# Mutating a minibinder against LutR

The target is the HTH-type transcriptional regulator LutR from Pseudonocardiaceae.

Target sequence: MAVTDDAIARLREMIQRGELVPGARLPPEAELAEGLGLSRNSLREAIRALALVHILDVRQGSGTYVASLRAEELLDSLAFALEMYRDHDSALEVLQVRRILEPEATAMTSTRMTPPVLHRLRTLCSSIRPDDPVPDLVRHELDFHHEIARTAGNAYLGSLLAALHSPTVDASLWRRLAQDGKTGETLDEHRLIVDALAAGKAELARYHARTHLTHIEQALRGSAEDEAGPDARGEGQRHGRPA

Starting binder: MSSSSDSSILRLLLFIAARLYQKLYFKPNYMTDEDIRSIVRIMERLLEGVSDSERARVFRELIRDLKDALDRGASKDELMRIMLRAFDRMARLS

Predicted structure:
């Protein structure tokens, strides 16, 4: 329906131009629909759908807001910002946050290991191969780190790590690892983490998780140096952009 | 040669797809098939104004595959596999 499309496009443009910032309250639906020349039903449908993906936050009895800095909304706003402004430097900044937080979550998990958790982690590691398709490697990445994060026992830490394991970021990462022939060693690092957890060795588990993320960060930096990115210096632009 | 507006729309589509995936993965009990169809319809409408490109074609195929799967009553797992394939294809184009 063209009218619903127009409502979505108008709201997107307002957000992109900064007319609606994170946490801002939208005008009442009737006022917004009138100002945009839209039916109230089309606007309501667009708002409802955008709220389902956490671009908007419908607060019962209070109005509709652009996703804000409340704890749950902060994680959705972080994911939104990462996708809207994603570039090579943003991926490296995400990996830096993961390098700080994931080793700690892994160490916390070591004191909460149970036989079922260990069995699930070992099954995840034994059911994936370095030459499996990237979609399967990405699913493994999410399942592996989710199991660790939810076993760590801190819901905020788990939610934050889930936001940092976006499937699109993980797809980019694992496509790059596959291109560089590094999937095998990366999966071996997962096995080292599980072995340390199985042994109840929190400091060893932390160490392996930290080393694993450092290797991923180094691989990401090395690949970027080989690519002619939008801001590569001293190279001809594919689109005529100044070097 | 996509415009600056096309690039912004394609990034928004990727965000919506990634959030849909995360909702299916972390909170499956809060998503009905009708909720998913609504999101896919929004993605479809956003894409209608975008010039043809390899990235736009990935989203056209994703939307088509999700609609077909929903019509077949496909599992959450199948919907998620469809999305992961699209995310990989987008990664290849980066």
């Amino acid at each position: 329906m063209a009218v619903t499309d127009d409502a979505i496009a108008r709201l997107r443009e307002m957000i992109q131009r900064g007319e609606l910032v994170p946490g801002a309250r939208l005008p009442p639906e009737a006022e917004l629909a009138e100002g945009l020349g839209l039916s109230r039903n089309s606007l309501r449908e667009a708002i409802r759908a955008l709220a389902l993906v956490h671009i908007l936050d419908v607060r019962q009895g209070s109005g509709t807001y652009v996703a804000s800095l409340r704890a749950e909304e902060l994680l959705d706003s972080l994911a939104f910002a990462l996708e809207m402004y994603r570039d090579h430097d943003s991926a490296l900044e995400v990996l830096q946050v993961r390098r700080i937080l994931e080793p700690e979550a892994t160490a916390m998990t070591s004191t909460r290991m149970t036989p079922p958790v260990l069995h699930r982690l070992r099954t995840l590691c034994s059911s994936i191969r370095p030459d499996d398709p990237v979609p399967d490697l990405v699913r493994h990445e999410l399942d592996f780190h989710h199991e660790i994060a939810r076993t760590a026992g801190n819901a905020y830490l788990g939610s934050l790590l889930a936001a940092l394991h976006s499937p699109t970021v993980d797809a980019s990462l694992w496509r790059r690892l596959a291109q560089d022939g590094k999937t095998g060693e990366t999966l071996d690092e997962h096995r080292l983490i599980v072995d340390a957890l199985a042994a109840g060795k929190a400091e060893l588990a932390r160490y392996h998780a930290r080393t694993h993320l450092t290797h991923i960060e180094q691989a990401l930096r090395g690949s970027a140096e080989d690519e002619a990115g939008p801001d590569a210096r001293g190279e001809g632009q594919r689109h005529g952009r100044p070097a | 040669m996509s415009s600056s507006s096309d690039s912004s729309i394609l990034r928004l589509l990727l965000f919506i797809a990634a959030r849909l995936y995360q909702k299916l993965y972390f909170k499956p009990n809060y998503m009905t098939d009708e909720d998913i169809r609504s999101i896919v319809r929004i993605m479809e409408r956003l894409l209608e104004g975008v010039s043809d490109s390899e990235r736009a074609r990935v989203f056209r195929e994703l939307i088509r595959d999700l609609k077909d799967a929903l019509d077949r009553g496909a599992s959450k797992d199948e919907l998620m596999r469809i999305m992961l394939r699209a995310f990989d294809r987008m990664a290849r184009l980066s």

All structures and outcomes here are model predictions, and none has been checked by experiment.

## Round 1: R11→K/L84→Q

Binder R11, on helix 1, hydrogen-bonds to the backbone of target M84, while L84, on helix 4, rests against target P135, V138 and R139. The bottom line on R11→K/L84→Q is poorer predicted binding, so the starting design remains the reference.

K11 only grazes target M84, and Q84 keeps just P135. Either the lost hydrogen bond or the thinner nonpolar contact could be responsible.

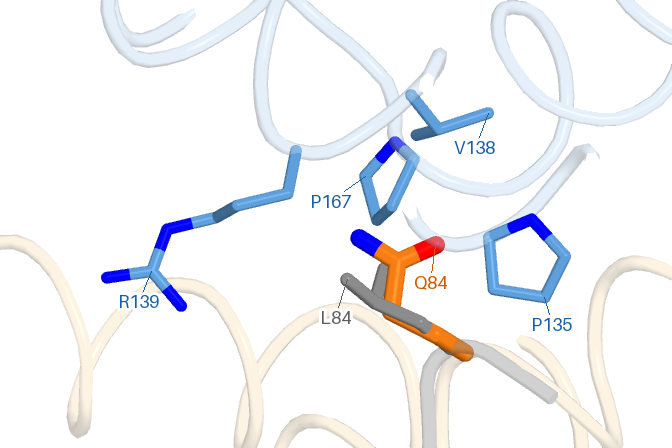
L84→Q beside target P135, V138, R139 and P167, with the old side chain gray, the new one orange and target residues blue. The close-ups each come from a single predicted structure, whose polar contacts are dashed; the text follows the consensus of the predictions, so the two can differ.

## Round 2: F15→A/F26→Y

On helix 1, F15 contacts target I55, A79, F80 and E83, and F26 contacts target H146 and A162. With F15→A/F26→Y in place, the modelled binder appears to outbind the reference and replaces it.

The pose shifts. A15 sits against target F80, E83 and M84, and Y26 keeps the old ring's partners. Binder L12, A18 and R19 gain contacts along target A79–E83, while I9, D35 and I39 lose theirs. Removing bulk at 15 may let the helix settle differently, though neither mutation is tested alone.

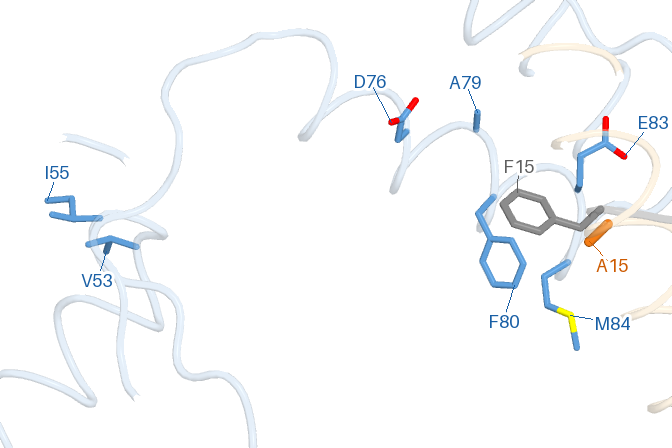
F15→A with target V53, I55, D76, A79, F80, E83 and M84.

## Round 3: R85→K/A91→R

Both positions lie on helix 4, R85 touching target P135 and A91 near target A171 and R175. R85→K/A91→R likely disfavors complex formation, by a large predicted margin, and is discarded.

The model cannot place this binder reliably, so there are no new contacts to read. A long, positive side chain at 91 could crowd and repel target R175, but that is conjecture.

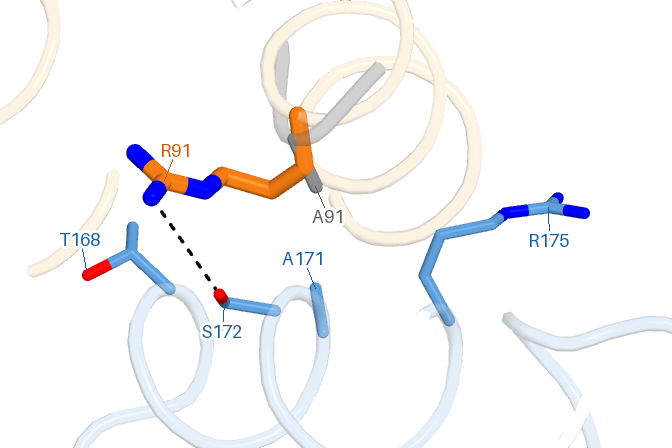
A91→R with target T168, A171, S172 and R175.

## Round 4: Y25→H

Y25, on helix 1, lies against target R139, L142, D143 and H146, hydrogen-bonding to D143 and to the local backbone. The binder bearing Y25→H falls far short of the reference in the prediction.

H25 still touches target L142 and H146 and bonds to D143, but loses R139 and the backbone bonds. The smaller ring probably cannot span a site that tyrosine both fills and hydrogen-bonds across.

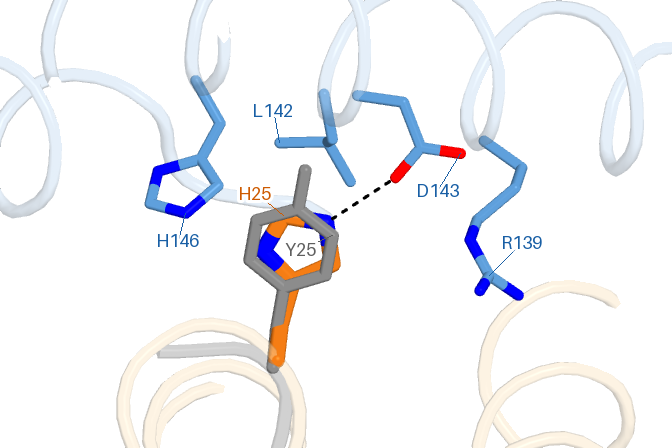
Y25→H with target R139, L142, D143 and H146, the old binder superposed on the new pose.

## Round 5: Q22→K/R81→Y

Q22, on helix 1, touches target P167, whereas R81, on helix 4, has no consistent partner. In the Q22→K/R81→Y variant, predicted recognition of the target is far better, and this becomes the reference.

K22 keeps P167 and hydrogen-bonds to the backbone of target A162, A163 and H165, where a helix ends and its exposed carbonyls should welcome an ammonium group. Y81 lays its ring against target P135 and D136. Both plausibly help, outweighing a few contacts lost by binder R11, R19 and Y25.

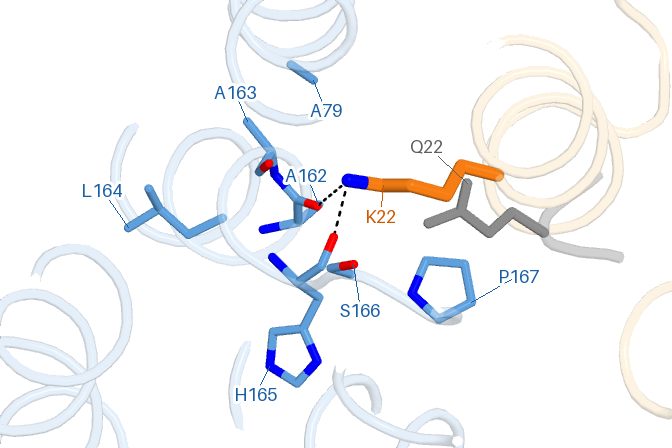
Q22→K with target A79 and A162 through P167.

## Round 6: L13→I/K27→H

L13, on helix 1, makes no regular contact with the target; K27, in the following loop, forms a salt bridge with target E72. Per the model, L13→I/K27→H probably impairs recognition, and the reference stands.

Neither new residue engages the target. The lost salt bridge is the visible suspect, although a β-branched isoleucine could also strain the helix.

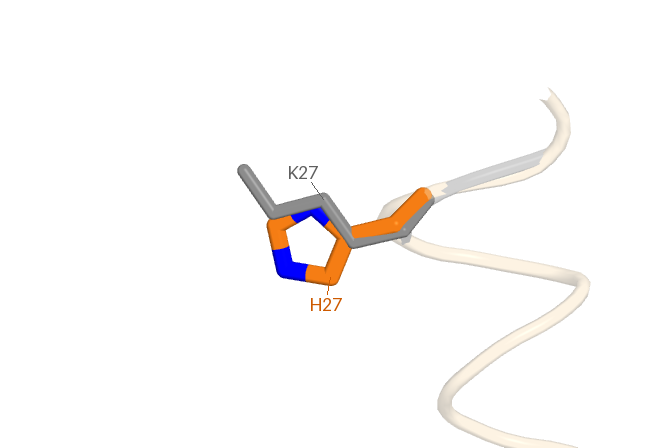
K27→H, the old binder superposed on the new pose, with no target residue near enough to draw.

## Round 7: K27→H

Here K27, the partner of target E72, changes alone. The bottom line is poorer computed binding, so lysine stays.

H27 again finds no partner, and a new hydrogen bond from binder Y81 to target D136 does not compensate. Short and mostly neutral, histidine seems a poor substitute where lysine holds a salt bridge.

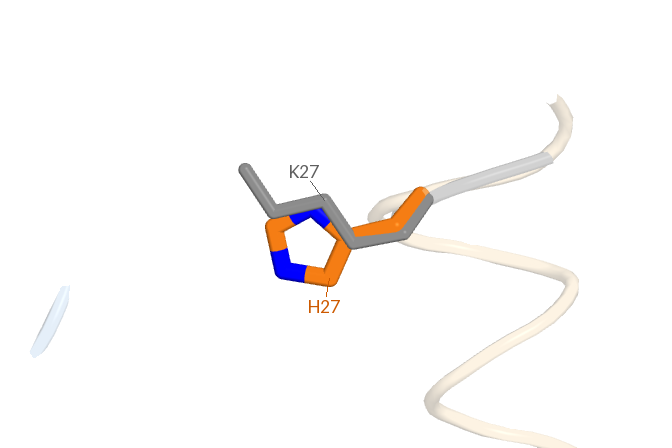
K27→H with the old binder overlaid on the new pose and no target residue in range.

## Round 8: R85→E

R85 leans on target P135 from helix 4. With R85→E in place, the binder appears to match the reference in predicted binding and is not adopted.

E85 makes the same contact, which presumably uses the aliphatic stem rather than the charge. This tolerance points suspicion toward A91→R in round 3, without proving it.

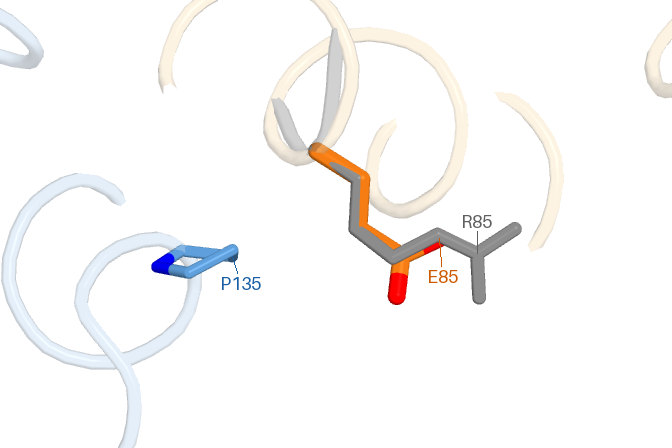
R85→E beside target P135, the old binder superposed on the new pose.

## Round 9: D35→I

D35, on helix 2, has had no stable target contact since the pose shifted. The model suggests D35→I likely disfavors complex formation, and it is dropped.

I35 merely brushes target R48. The contacts do not explain the decline.

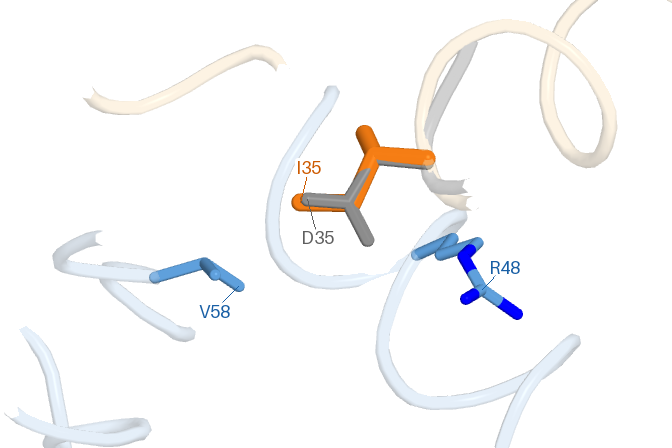
D35→I with target R48 and V58, the old binder superposed on the new pose.

## Round 10: I16→G/K23→R

On helix 1, I16 has no persistent partner and K23 forms a salt bridge with target D76. The binder bearing I16→G/K23→R is predicted to perform like the reference, which is retained.

R23 preserves the bridge, G16 skims target F80, and binder Y81 bonds to target D136. Either positive side chain seems able to serve D76.

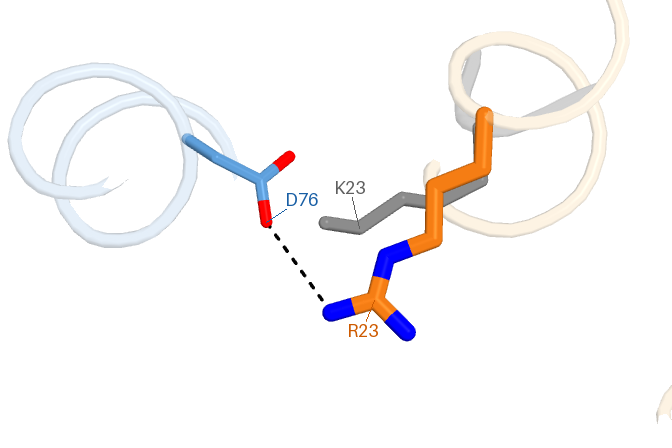
K23→R beside target D76.

## Round 11: K27→D/Y81→D

K27 pairs with target E72, and Y81 covers target P135 and D136. In the K27→D/Y81→D variant, modelled recognition is poorer, so neither is kept.

D81 finds a salt bridge with target R139, but binder Y25 loses that arginine and D27 touches nothing consistently. The new ion pair apparently cannot repay both the ring contact and the E72 bridge.

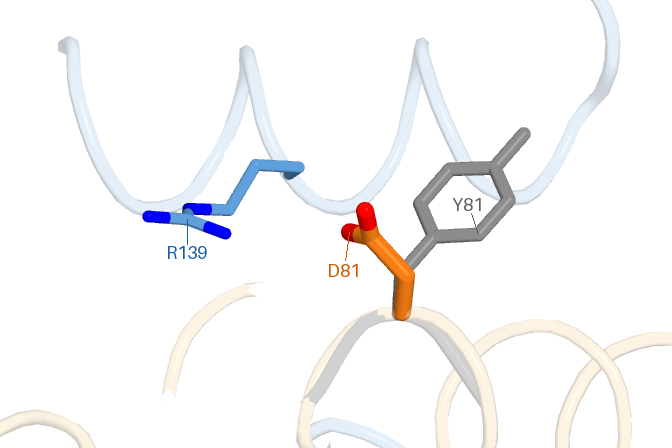
Y81→D beside target R139, the old binder superposed on the new pose.

## Round 12: A15→V/K22→R

A15 fits against target F80, E83 and M84, while K22 bonds to the backbone of target A162, A163 and H165. Per the model, A15→V/K22→R probably impairs recognition, leaving the reference unchanged.

V15 keeps the same neighbors, but R22 retains only the A162 bond. Binder A18 and A91 also lose target P167 and A171, respectively. Arginine's flat head may fit the carbonyls less well, or valine may nudge the helix outward.

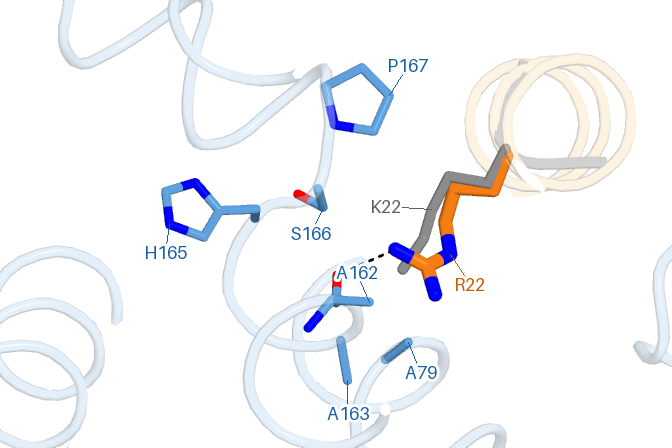
K22→R with target A79, A162, A163, H165, S166 and P167, the old binder superposed on the new pose.

## Round 13: I39→Y

I39, on helix 2, makes no lasting contact with the target in this pose. The bottom line on I39→Y is improved predicted binding, and it becomes the reference.

Y39 does not engage the target either, though binder I16 now reaches target F80. An indirect effect through the binder's own packing is possible, but the contacts leave the cause open.

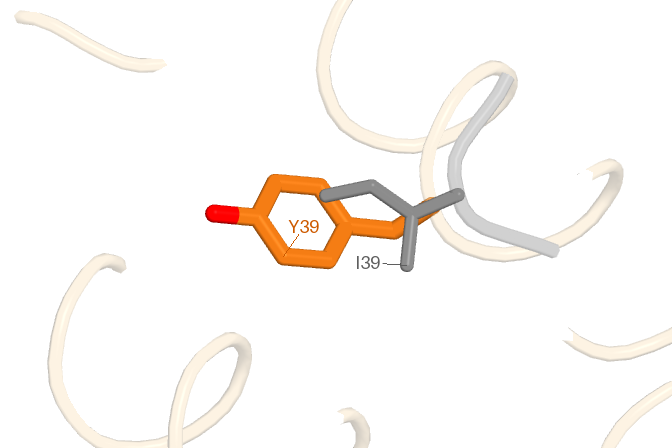
I39→Y, with no target residue close enough to show.

## Round 14: Y25→Q/R92→Q

Y25 spans target R139, L142 and H146 and bonds to D143; R92, on helix 4, touches the like-charged target R175. With Y25→Q/R92→Q in place, the modelled binder appears to underperform the reference and is set aside.

Q92 keeps its contact without the repulsion, but Q25 offers only a hydrogen bond to the backbone of target L142. Given round 4, losing the tyrosine is the likelier cause.

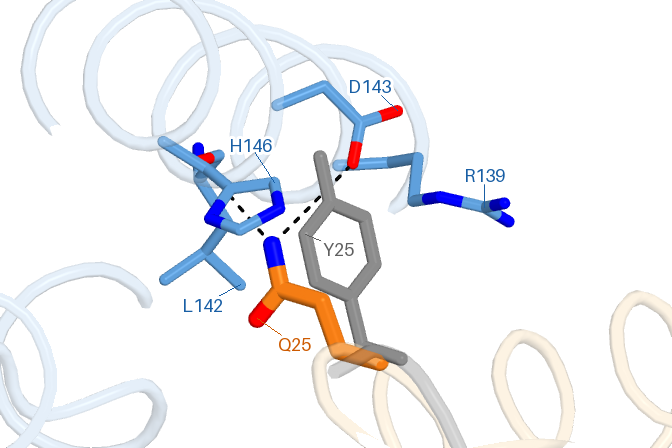
Y25→Q with target R139, L142, D143 and H146.

## Round 15: K27→H

In the current reference, K27 no longer pairs with target E72 and lies near the positive target R70. This time K27→H likely leaves predicted complex formation unaffected, and lysine remains.

H27 rests against target E72, and binder Y81 bonds to target D136. Unlike in round 7, there is no salt bridge to lose, which may explain the difference.

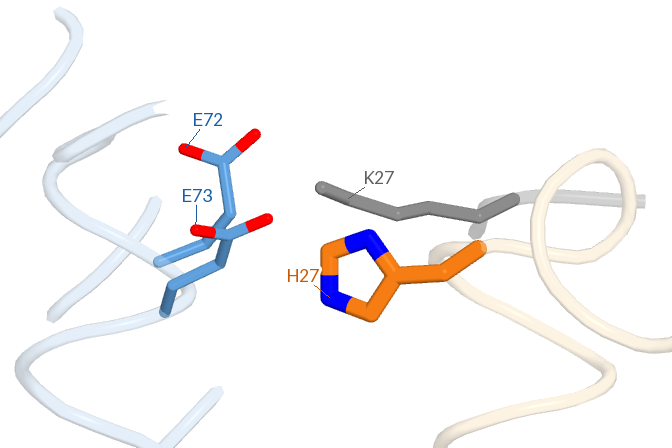
K27→H with target E72 and E73.

## Round 16: A18→V

A18, on helix 1, sits between target E83 and P167. The binder bearing A18→V performs like the reference in the model and is not carried forward.

V18 keeps both contacts, while binder K22 slips off target P167. The site seems to accept a little more bulk without rewarding it.

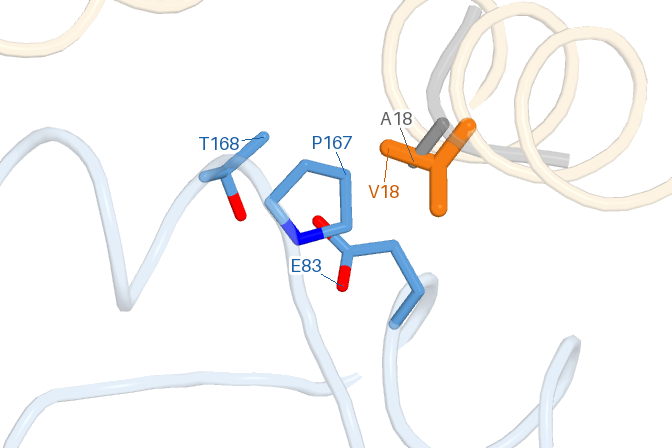
A18→V with target E83, P167 and T168.

## Round 17: Y21→L/R85→Y

Y21, on helix 1, touches target L142 and P167, and R85 touches target P135. In the Y21→L/R85→Y variant, predicted recognition is intact but no better, so the reference holds.

L21 keeps only P167, Y85 keeps P135, and binder A18 loses P167. Extra contacts from binder Y25 to target L142 and D143, and from binder M80 to target R139, may offset the losses.

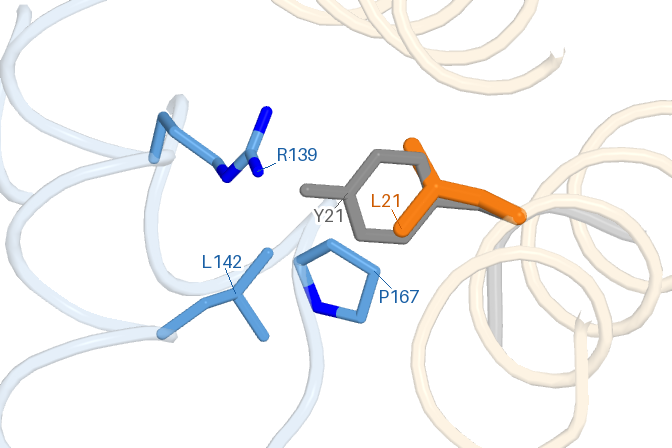
Y21→L with target R139, L142 and P167.

## Round 18: L14→P/Y21→K

On helix 1, L14 meets target T168, and Y21 meets target L142 and P167. Per the model, L14→P/Y21→K probably impairs recognition severely, and it is rejected.

P14 hardly reaches target E83 and T168, and K21 keeps only P167. Binder K22 loses its hold on target A163 and P167, and K23 its bridge to target D76. Proline probably distorts the helix, though placing a charge beside nonpolar residues at 21 may also hurt.

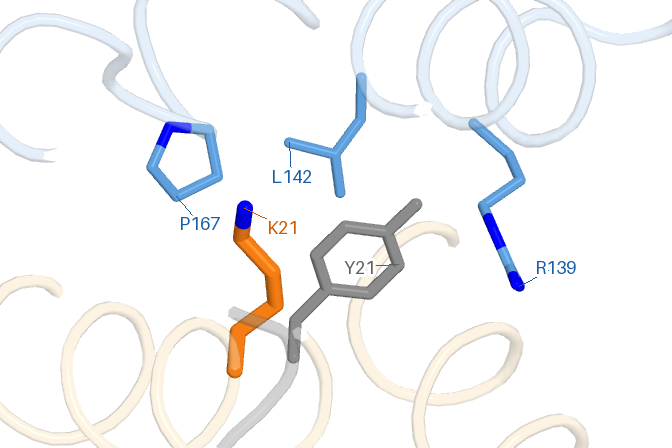
Y21→K with target R139, L142 and P167.

## The resulting design

The best design is the reference from round 13, carrying F15→A/Q22→K/F26→Y/I39→Y/R81→Y. It is predicted to bind far better than the start, with a confidently modelled interface.

Final binder: MSSSSDSSILRLLLAIAARLYKKLYYKPNYMTDEDIRSYVRIMERLLEGVSDSERARVFRELIRDLKDALDRGASKDELMYIMLRAFDRMARLS

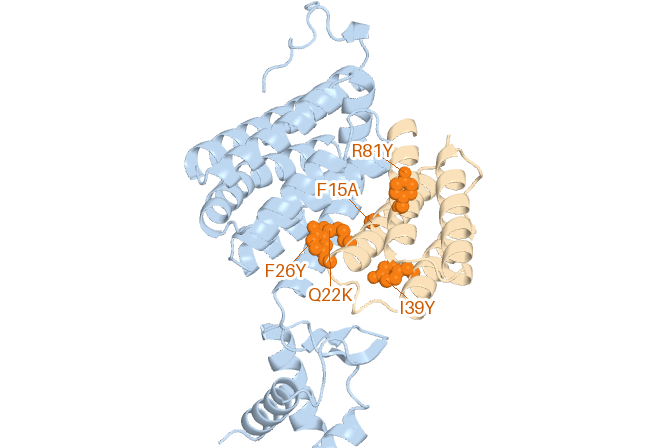
The whole final complex, target pale blue and binder pale orange, with side chains that differ from the start as orange spheres.

## What LutR wants from a binder

The predictions favor an interface carried by binder helices 1 and 4. On helix 1, they favor tyrosine at 25, across target R139, L142, D143 and H146, and a positive residue at 23 joining R19 at target D76. Alanine at 15 against target F80, E83 and M84, lysine at 22 for the backbone around target A162–H165, and tyrosine at 26 belong to the best design, though each arrived in a pair. Position 18 accepts alanine or valine, and 21 tyrosine or leucine.

On helix 4, the favored arrangement puts Y81 and L84 around target P135, with binder D77 and D88 pairing with target R139 and R175; those aspartates were never varied. Position 85 is permissive. Away from the interface, tyrosine is favored at 39 for unclear reasons.

The predictions argue against replacing Y25 with a smaller polar residue, putting isoleucine at 35, or removing K27 when it pairs with target E72. Less certainly, because these came in pairs, they discourage proline within helix 1, arginine at 22 or 91, aspartate at 81 and glutamine at 84.